Researcher: What surface of the target does this binder cover?

Modeller: The target is a DUF4738 domain-containing protein from Flavobacteriaceae. The 65-residue minibinder pairs one strand with a target strand and lays two helices and a loop over neighbouring strands and loops. None of these binders has been made or tested, so structures and binding effects alike are predictions.

Researcher: The target sequence is: MKNFLGVLFVIAVVCFSCDGRQTKKESLQKAVSEFNLKAVPIPTITHSPEAYTEIVTDTLIANIVKVHIKNYTLKDAQILVPTSVPGRQHYQRVFESEILITTATKNILHTHISAQHFRAIDSDPFWDHATLQHTWVNQELSSLEDITLDISFMNPLTSAFKLYRMSINAQGQQTLTRIEERS

The starting binder is: QLEIEIDSSTSPEEVDRFLREFLKRFFEDGGGPPPPPPPMLPFFRAMFAAFMNGKNQRMRIRIDD

The two are predicted to dock like this:
């Protein structure tokens, strides 16, 4: 049941080796930097993700229920993350989810998921600097009568996370449950 | 701009390549040491695992420049 850990661990290890792309332009810029032209400021502001990002999934359950989820970065919201690198300011972009669940004949649910919304209903300091991480369909738990979504949040300052499960019935009624994740 | 589209017919090798590229751009910020990824990895694993076991699903990922 918990066999997914090994695959992502291998992928993460391989991802650290991908920075071999050094162009002629990059070589020249590197040489100028090594010449100690310290009068030119080095850019110190960085973001994760690097720019506007959206992840859109479309899922068809039981050939009848369409689940459209758009997870996207906000334009005007970001979280300053402490870094040990002097002069660097690092920002985590804030994500939100837009969820649309429909059939051929009706809209079952149209809603948004945000960390700000959860902050209003949960006093845990986790939410002081939290962002949505991702929202996705749990197909194993989903049926025509009960659409199940998994929702994760993270606090980039503490590296903590929270996992929730949302169940939606055919009438659009929602039930939200906190899921305990053991690391 | 990065744009990736994956559906249930996409091979495991292509999914692995797309996941690798996504994680690189999601976590790397162009100059400093990479941020430590551990708390986020289980959730991306769960996301991709759920997708790999699913049916009738399409995913599109876009990162602008």
């Amino acid at each position: 049941m918990k066999n997914f850990l090994g695959v992502l661990f291998v992928i993460a290890v391989v991802c650290f080796s991908c920075d071999g792309r050094q162009t002629k332009k990059e070589s020249l810029q590197k040489a100028v930097s090594e010449f100690n032209l310290k009068a030119v400021p080095i850019p110190t502001i960085t973001h994760s993700p690097e720019a506007y990002t959206e992840i859109v999934t479309d899922t068809l359950i039981a050939n009848i229920v369409k689940v459209h989820i758009k997870n996207y970065t906000l334009k005007d919201a970001q979280i300053l993350v402490p870094t040990s690198v002097p002069g660097r300011q690092h920002y985590q972009r804030v994500f939100e989810s837009e969820i649309l669940i429909t059939t051929a004949t009706k809209n079952i649910l149209h809603t948004h998921i945000s960390a700000q919304h959860f902050r209003a209903i949960d006093s845990d300091p986790f939410w002081d600097h939290a962002t949505l991480q991702h929202t996705w369909v749990n197909q194993e738990l989903s049926s025509l009568e009960d659409i199940t979504l998994d929702i994760s949040f993270m606090n980039p300052l503490t590296s903590a996370f929270k996992l929730y499960r949302m169940s939606i019935n055919a009438q659009g009624q929602q039930t939200l449950t906190r899921i305990e994740e053991r690391s | 701009q990065l744009e990736i589209e994956i559906d249930s017919s996409t091979s495991p090798e292509e999914v692995d390549r797309f996941l690798r590229e996504f994680l690189k751009r999601f976590f790397e910020d162009g100059g400093g040491p990479p941020p430590p990824p551990p708390p986020m990895l289980p959730f991306f694993r769960a996301m991709f695992a759920a997708f790999m076991n699913g049916k009738n699903q399409r995913m599109r990922i876009r990162i602008d420049d």

The parent is always the best design so far. True or false: with A to G at position 46, M to L at 47 and D to N at 64, the binder no longer binds as well.

Modeller: True, it is predicted to bind less well. In the parent's second helix, M47 rests on target H134 and A46 has no stable partner, while D64 pairs backbones with target Y52. The mutant cannot be placed reliably, so contacts cannot identify the cause.

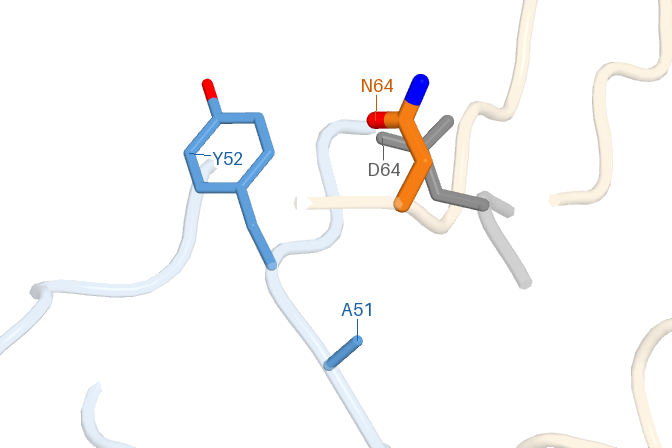
D to N at position 64 near target A51 and Y52, with the old side chain gray, the new orange and target residues blue. The close-ups each come from a single predicted structure, whose polar contacts are dashed; the text counts only contacts that most of the models share.

Researcher: Is P to A at position 42 harmful or helpful?

Modeller: Helpful, the prediction suggests, and this mutant becomes the parent. Neither residue holds a target contact. The binder shifts, its P39 leaving target S159 and its M40 leaving target Q133. Alanine may suit the second helix because it can donate the backbone hydrogen bond that proline cannot.

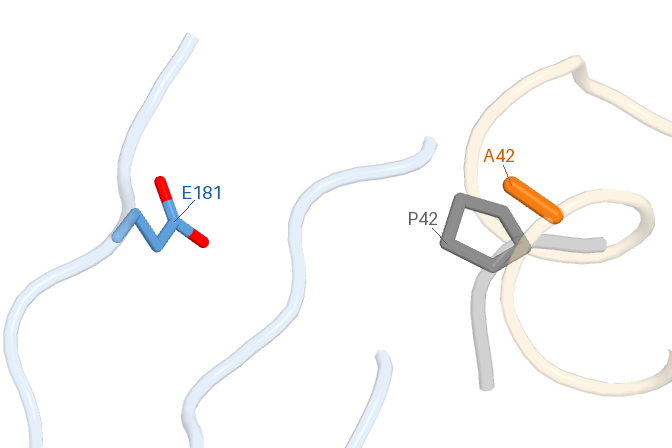
P to A at position 42, with target E181.

Researcher: Do F to I at position 26, G to A at 30 and I to V at 63 undermine what the parent does well?

Modeller: Yes, they undermine predicted binding. In the first helix, F26 lies against target P49 and F95, its backbone bonding to S48; in the shifted mutant, I26 keeps only P49. Binder A30 grazes target T46, and V63 retains target T53. Lost aromatic packing may matter, but it is not isolated.

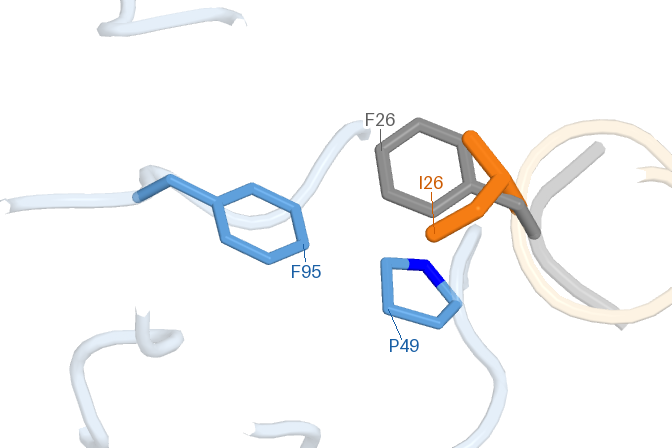
F to I at position 26 by target P49 and F95, with the old binder overlaid on the new pose.

Researcher: Can you tell me whether E to A at position 28 damages the interface?

Modeller: No, binding is expected to benefit, and the swap stays. This loop glutamate has no lasting contact, whereas alanine brushes target H47 and E50. Removing a negative charge near E50 may ease repulsion, provided the replacement is small.

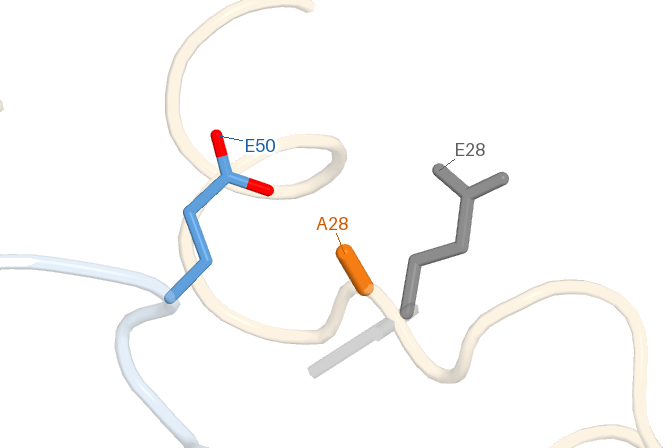
E to A at position 28, with target E50.

Researcher: Does P to L at position 39 improve recognition of the target?

Modeller: No, modelled recognition is about the same, so proline stays. Neither residue engages the target from this spot in the second helix. Binder R25 loses its salt bridge to target E50, and binder F26 its bond to target S48, at no evident cost.

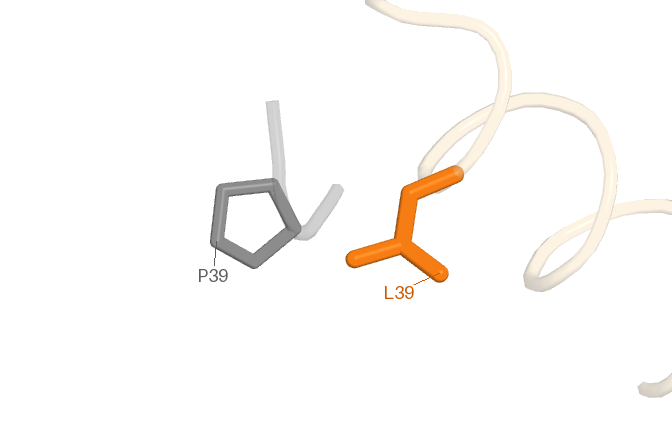
P to L at position 39, with the old binder overlaid.

Researcher: True or false: with A to I at position 28, the binder falls short of the parent.

Modeller: True, computed binding is weaker. Isoleucine settles against target T46 instead of brushing H47 and E50. Its bulky, branched side chain may fit this loop poorly, so alanine remains.

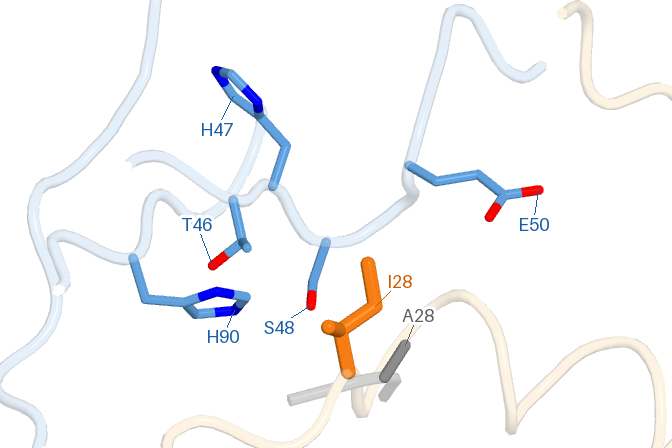
A to I at position 28, overlaid near target T46, H47 and E50.

Researcher: Is G to A at position 30, alone, harmful or helpful?

Modeller: Neither, by the prediction. Glycine has no regular partner here, and alanine's backbone hydrogen-bonds to target R88. That brings no clear gain, and the parent stands.

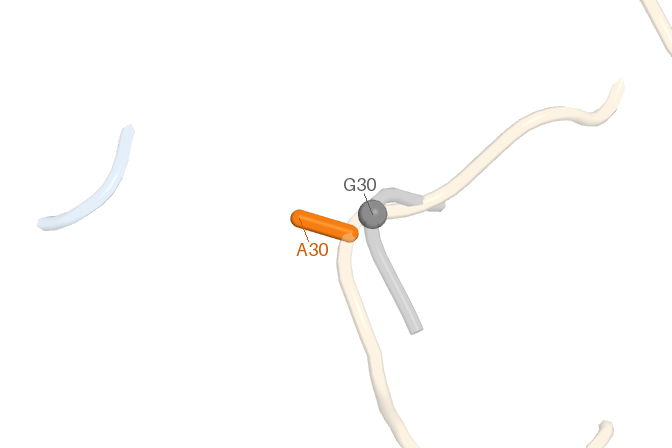
G to A at position 30.

Researcher: Do P to V at position 33, P to E at 38 and A to Q at 50 undermine the parent's strengths?

Modeller: No, they are predicted to build on them, and all carry forward. Where loop residue P33 only skims target R88, valine nestles against R88 and H90. Positions 38 and 50 stay clear of the target. The backbones of binder A28, G30 and G32 gain bonds to target S48, R88 and S84, respectively, while binder F26 and K55 lose theirs. Removing prolines may let the loop settle, though no single swap can take credit.

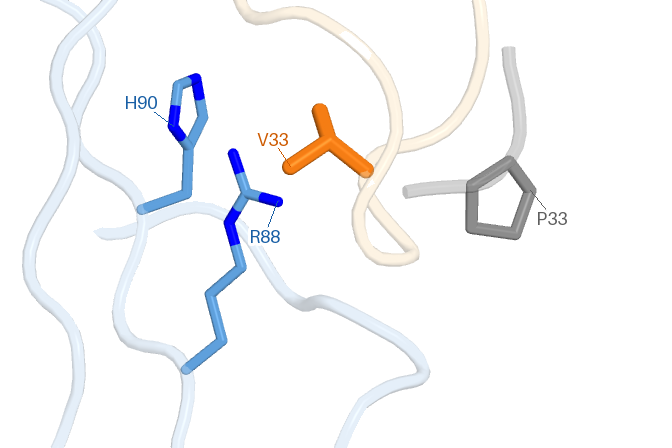
P to V at position 33, overlaid near target R88 and H90.

Researcher: Would F to I at position 26, F to I at 51 and Q to T at 57 damage the interface?

Modeller: Yes, predicted binding suffers greatly. Binder I26 still meets target P49 and F95, T57 retains target T59 and Q139, and position 51 remains off the interface. But the binder moves, and its loop loses backbone bonds to target S48 and R88, which new bonds to target Q92 apparently cannot offset. The phenylalanines may support the binder's own fold.

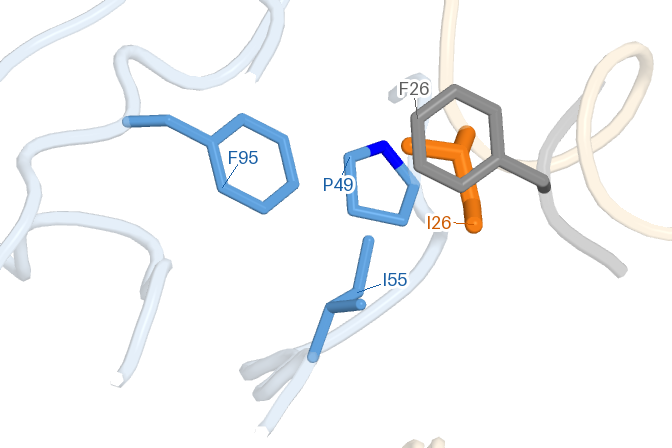
F to I at position 26, with target P49, I55 and F95.

Researcher: Do F to L at positions 26 and 27 and Q to D at 57 confer better recognition?

Modeller: No, computed recognition worsens sharply. Binder L26 trades target P49 for I55 while keeping F95, and position 27 still grazes target S48. On the binder's strand, D57 keeps the bond to target Q139 but leaves T59. The pose changes and loop bonds to target S48 and R88 again disappear, which may contribute.

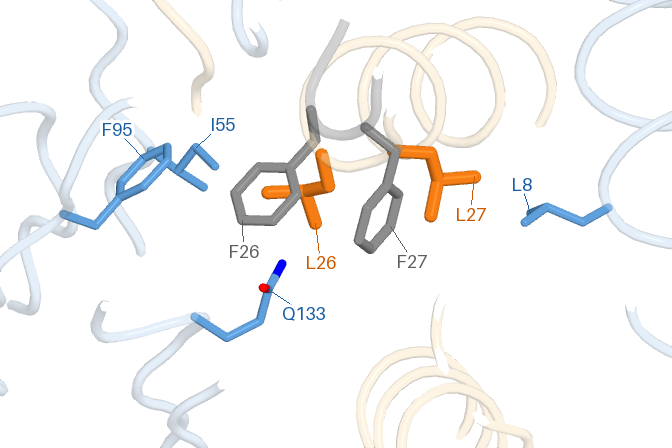
F to L at positions 26 and 27, overlaid near target I55, F95 and Q133.

Researcher: True or false: with G to D at position 32, the binder no longer matches the parent.

Modeller: False; it is predicted to bind about as well, and the parent is kept. Glycine's backbone bonds to target S84 give way to aspartate lying against V85, and binder G30 and G31 release target R88. The loop seems to tolerate another arrangement.

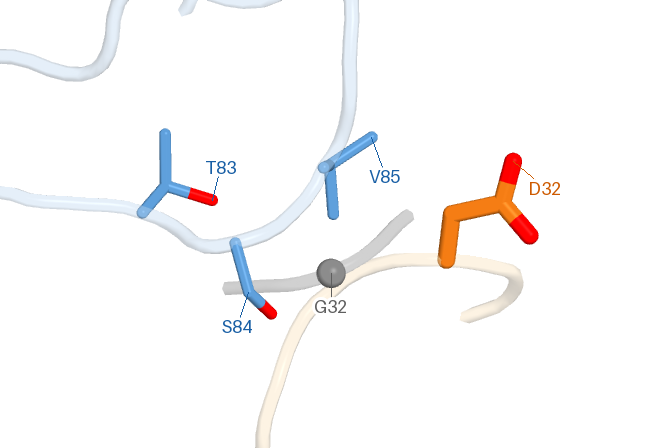
G to D at position 32, with target T83, S84 and V85.

Researcher: Is V to I at position 33 harmful or helpful?

Modeller: Apparently neither, as modelled. Both side chains sit against target R88 and H90, so the extra carbon seems to add nothing. Valine stays.

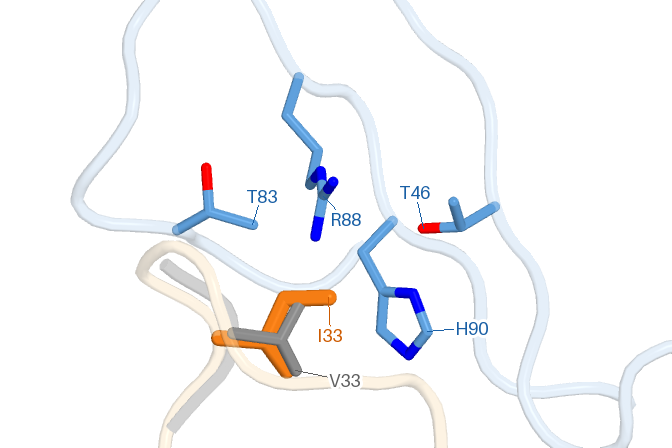
V to I at position 33, with target R88 and H90.

Researcher: Do F to L at position 27, R to M at 58 and I to V at 63 undermine the parent?

Modeller: Yes, severely, in the prediction. Binder M58 keeps the backbone pairing with target D58 but cannot form arginine's salt bridge. Positions 27 and 63 keep their contacts, while the binder shifts and its N56 stops resting on target L60. These changes do not readily explain so large a drop.

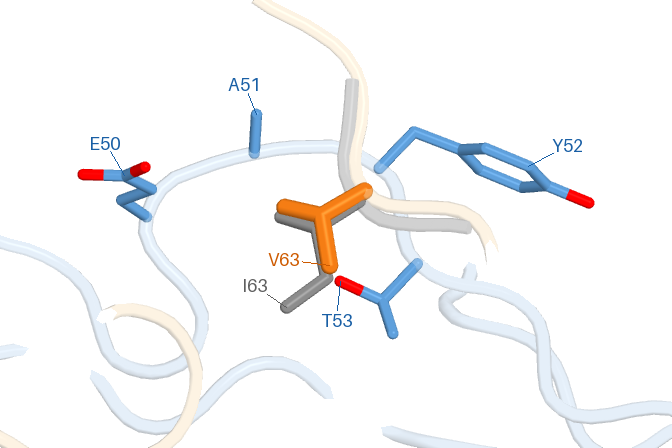
I to V at position 63, with target E50, Y52 and T53.

Researcher: Can you tell me whether R to Q at position 58 damages the interface?

Modeller: No, binding is expected to hold, though the swap is not adopted. Backbone pairing with target D58 survives, and binder R60 takes over the salt bridge. R58's charge therefore looks dispensable, at least when a neighbour can substitute.

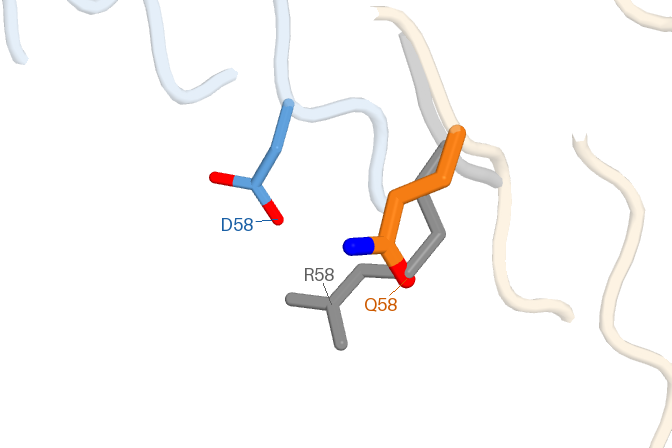
R to Q at position 58, with target D58.

Researcher: Do D to G at position 29, M to E at 40 and F to L at 43 improve recognition?

Modeller: No, predicted recognition worsens. Binder M40 covers target M154 and F161, but glutamate keeps only M154. Binder F43 spans target Q133, H134 and W136, but leucine reaches only Q133. Position 29 moves its light touch from target R88 to H47, and the shifted binder loses loop bonds. A charge and a smaller side chain probably suit this largely hydrophobic patch poorly.

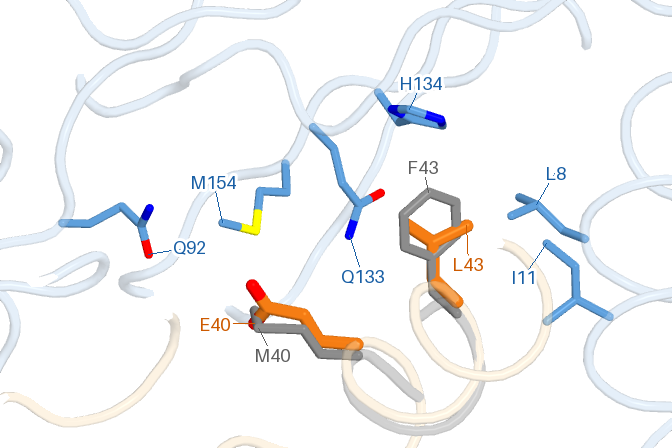
F to L at position 43 and M to E at 40, overlaid near target Q133, H134 and M154.

Researcher: True or false: with R to N at position 25, R to Y at 58 and R to H at 60, the binder binds less well.

Modeller: False; computed binding is about equal, and the parent remains. Binder R25's salt bridge to target E50 gives way, in a shifted pose, to N25 contacting target P49, F95 and Q92. Position 58 loses its salt bridge too, yet 58 and 60 still pair with target D58 and V56. Those bonds use the backbone, which may explain the tolerance.

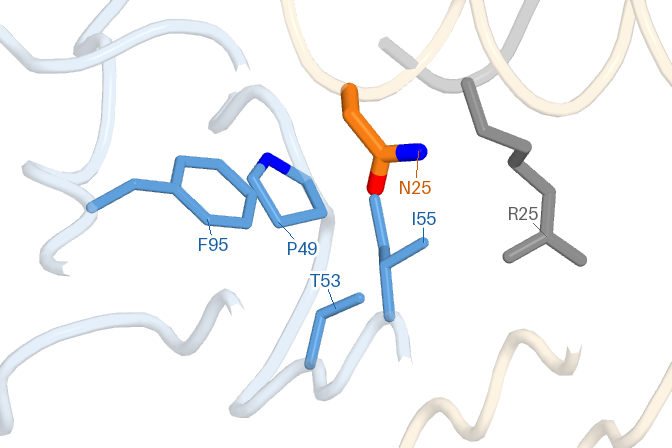
R to N at position 25, overlaid near target P49 and F95.

Researcher: Are F to I at position 26, G to D at 32 and A to R at 46 harmful or helpful?

Modeller: Helpful, according to the prediction, and all are kept. The binder repositions, its I26 touching target P49 and I55 instead of P49 and F95. Binder D32 preserves the backbone bonds to target S84, leans on V85 and forms a salt bridge with R88. Binder R46, unlike alanine, reaches target E181 for another salt bridge. Matching charges plausibly help, but D32 alone is neutral and I26 also appears in weaker mutants, so credit belongs to the combination.

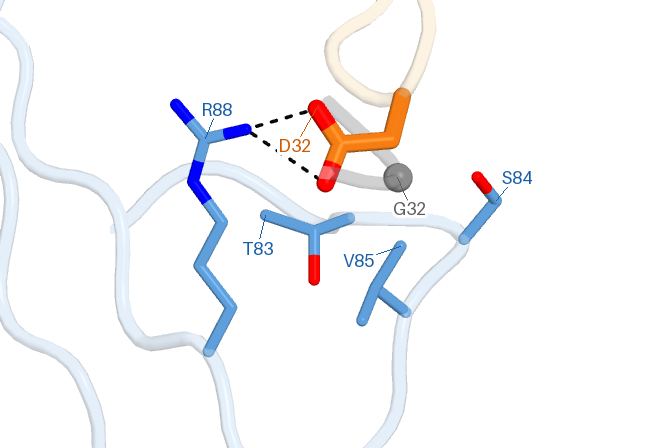
G to D at position 32, with target S84, V85 and R88.

Researcher: Which design is best overall?

Modeller: That mutant, which is predicted to bind far better than the start. It carries I26, A28, D32, V33, E38, A42, R46 and Q50, and its interface is modelled with confidence.

Its sequence is: QLEIEIDSSTSPEEVDRFLREFLKRIFADGGDVPPPPEPMLAFFRRMFAQFMNGKNQRMRIRIDD

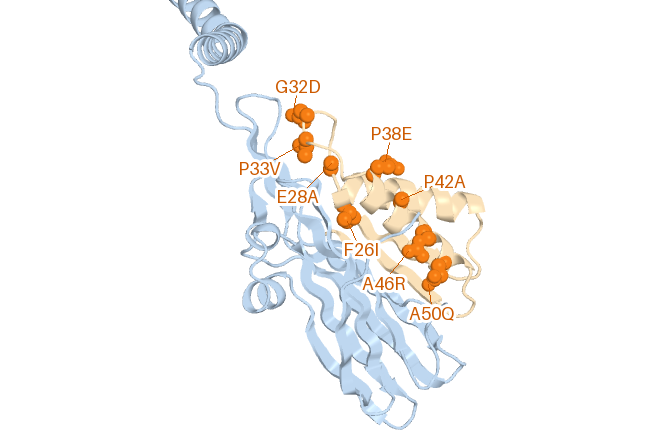
The final complex, with the target pale blue, the binder pale orange and side chains that differ from the start as orange spheres.

Researcher: What does this target want from a binder?

Modeller: The predictions favor backbone pairing from binder positions 56, 58, 60, 62 and 64 to target L60, D58, V56, E54 and Y52, with some side-chain freedom at 58 and 60. They favor hydrophobic residues at 22 and 26 over target I55, methionine at 40 against target M154 and F161, and phenylalanine at 43 and methionine at 47 around target W136.

Around that core, they favor alanine at 28 and 42, valine or isoleucine at 33 beside target H90, and, together with I26, an acid at 32 facing target R88 and arginine at 46 facing target E181.

They disfavor isoleucine or glutamate at 28, proline at 42, and a charge at 40 combined with a smaller residue at 43. Trimming binder F27, F51 or I63, or replacing Q57, also looks risky, although those swaps appear only alongside others.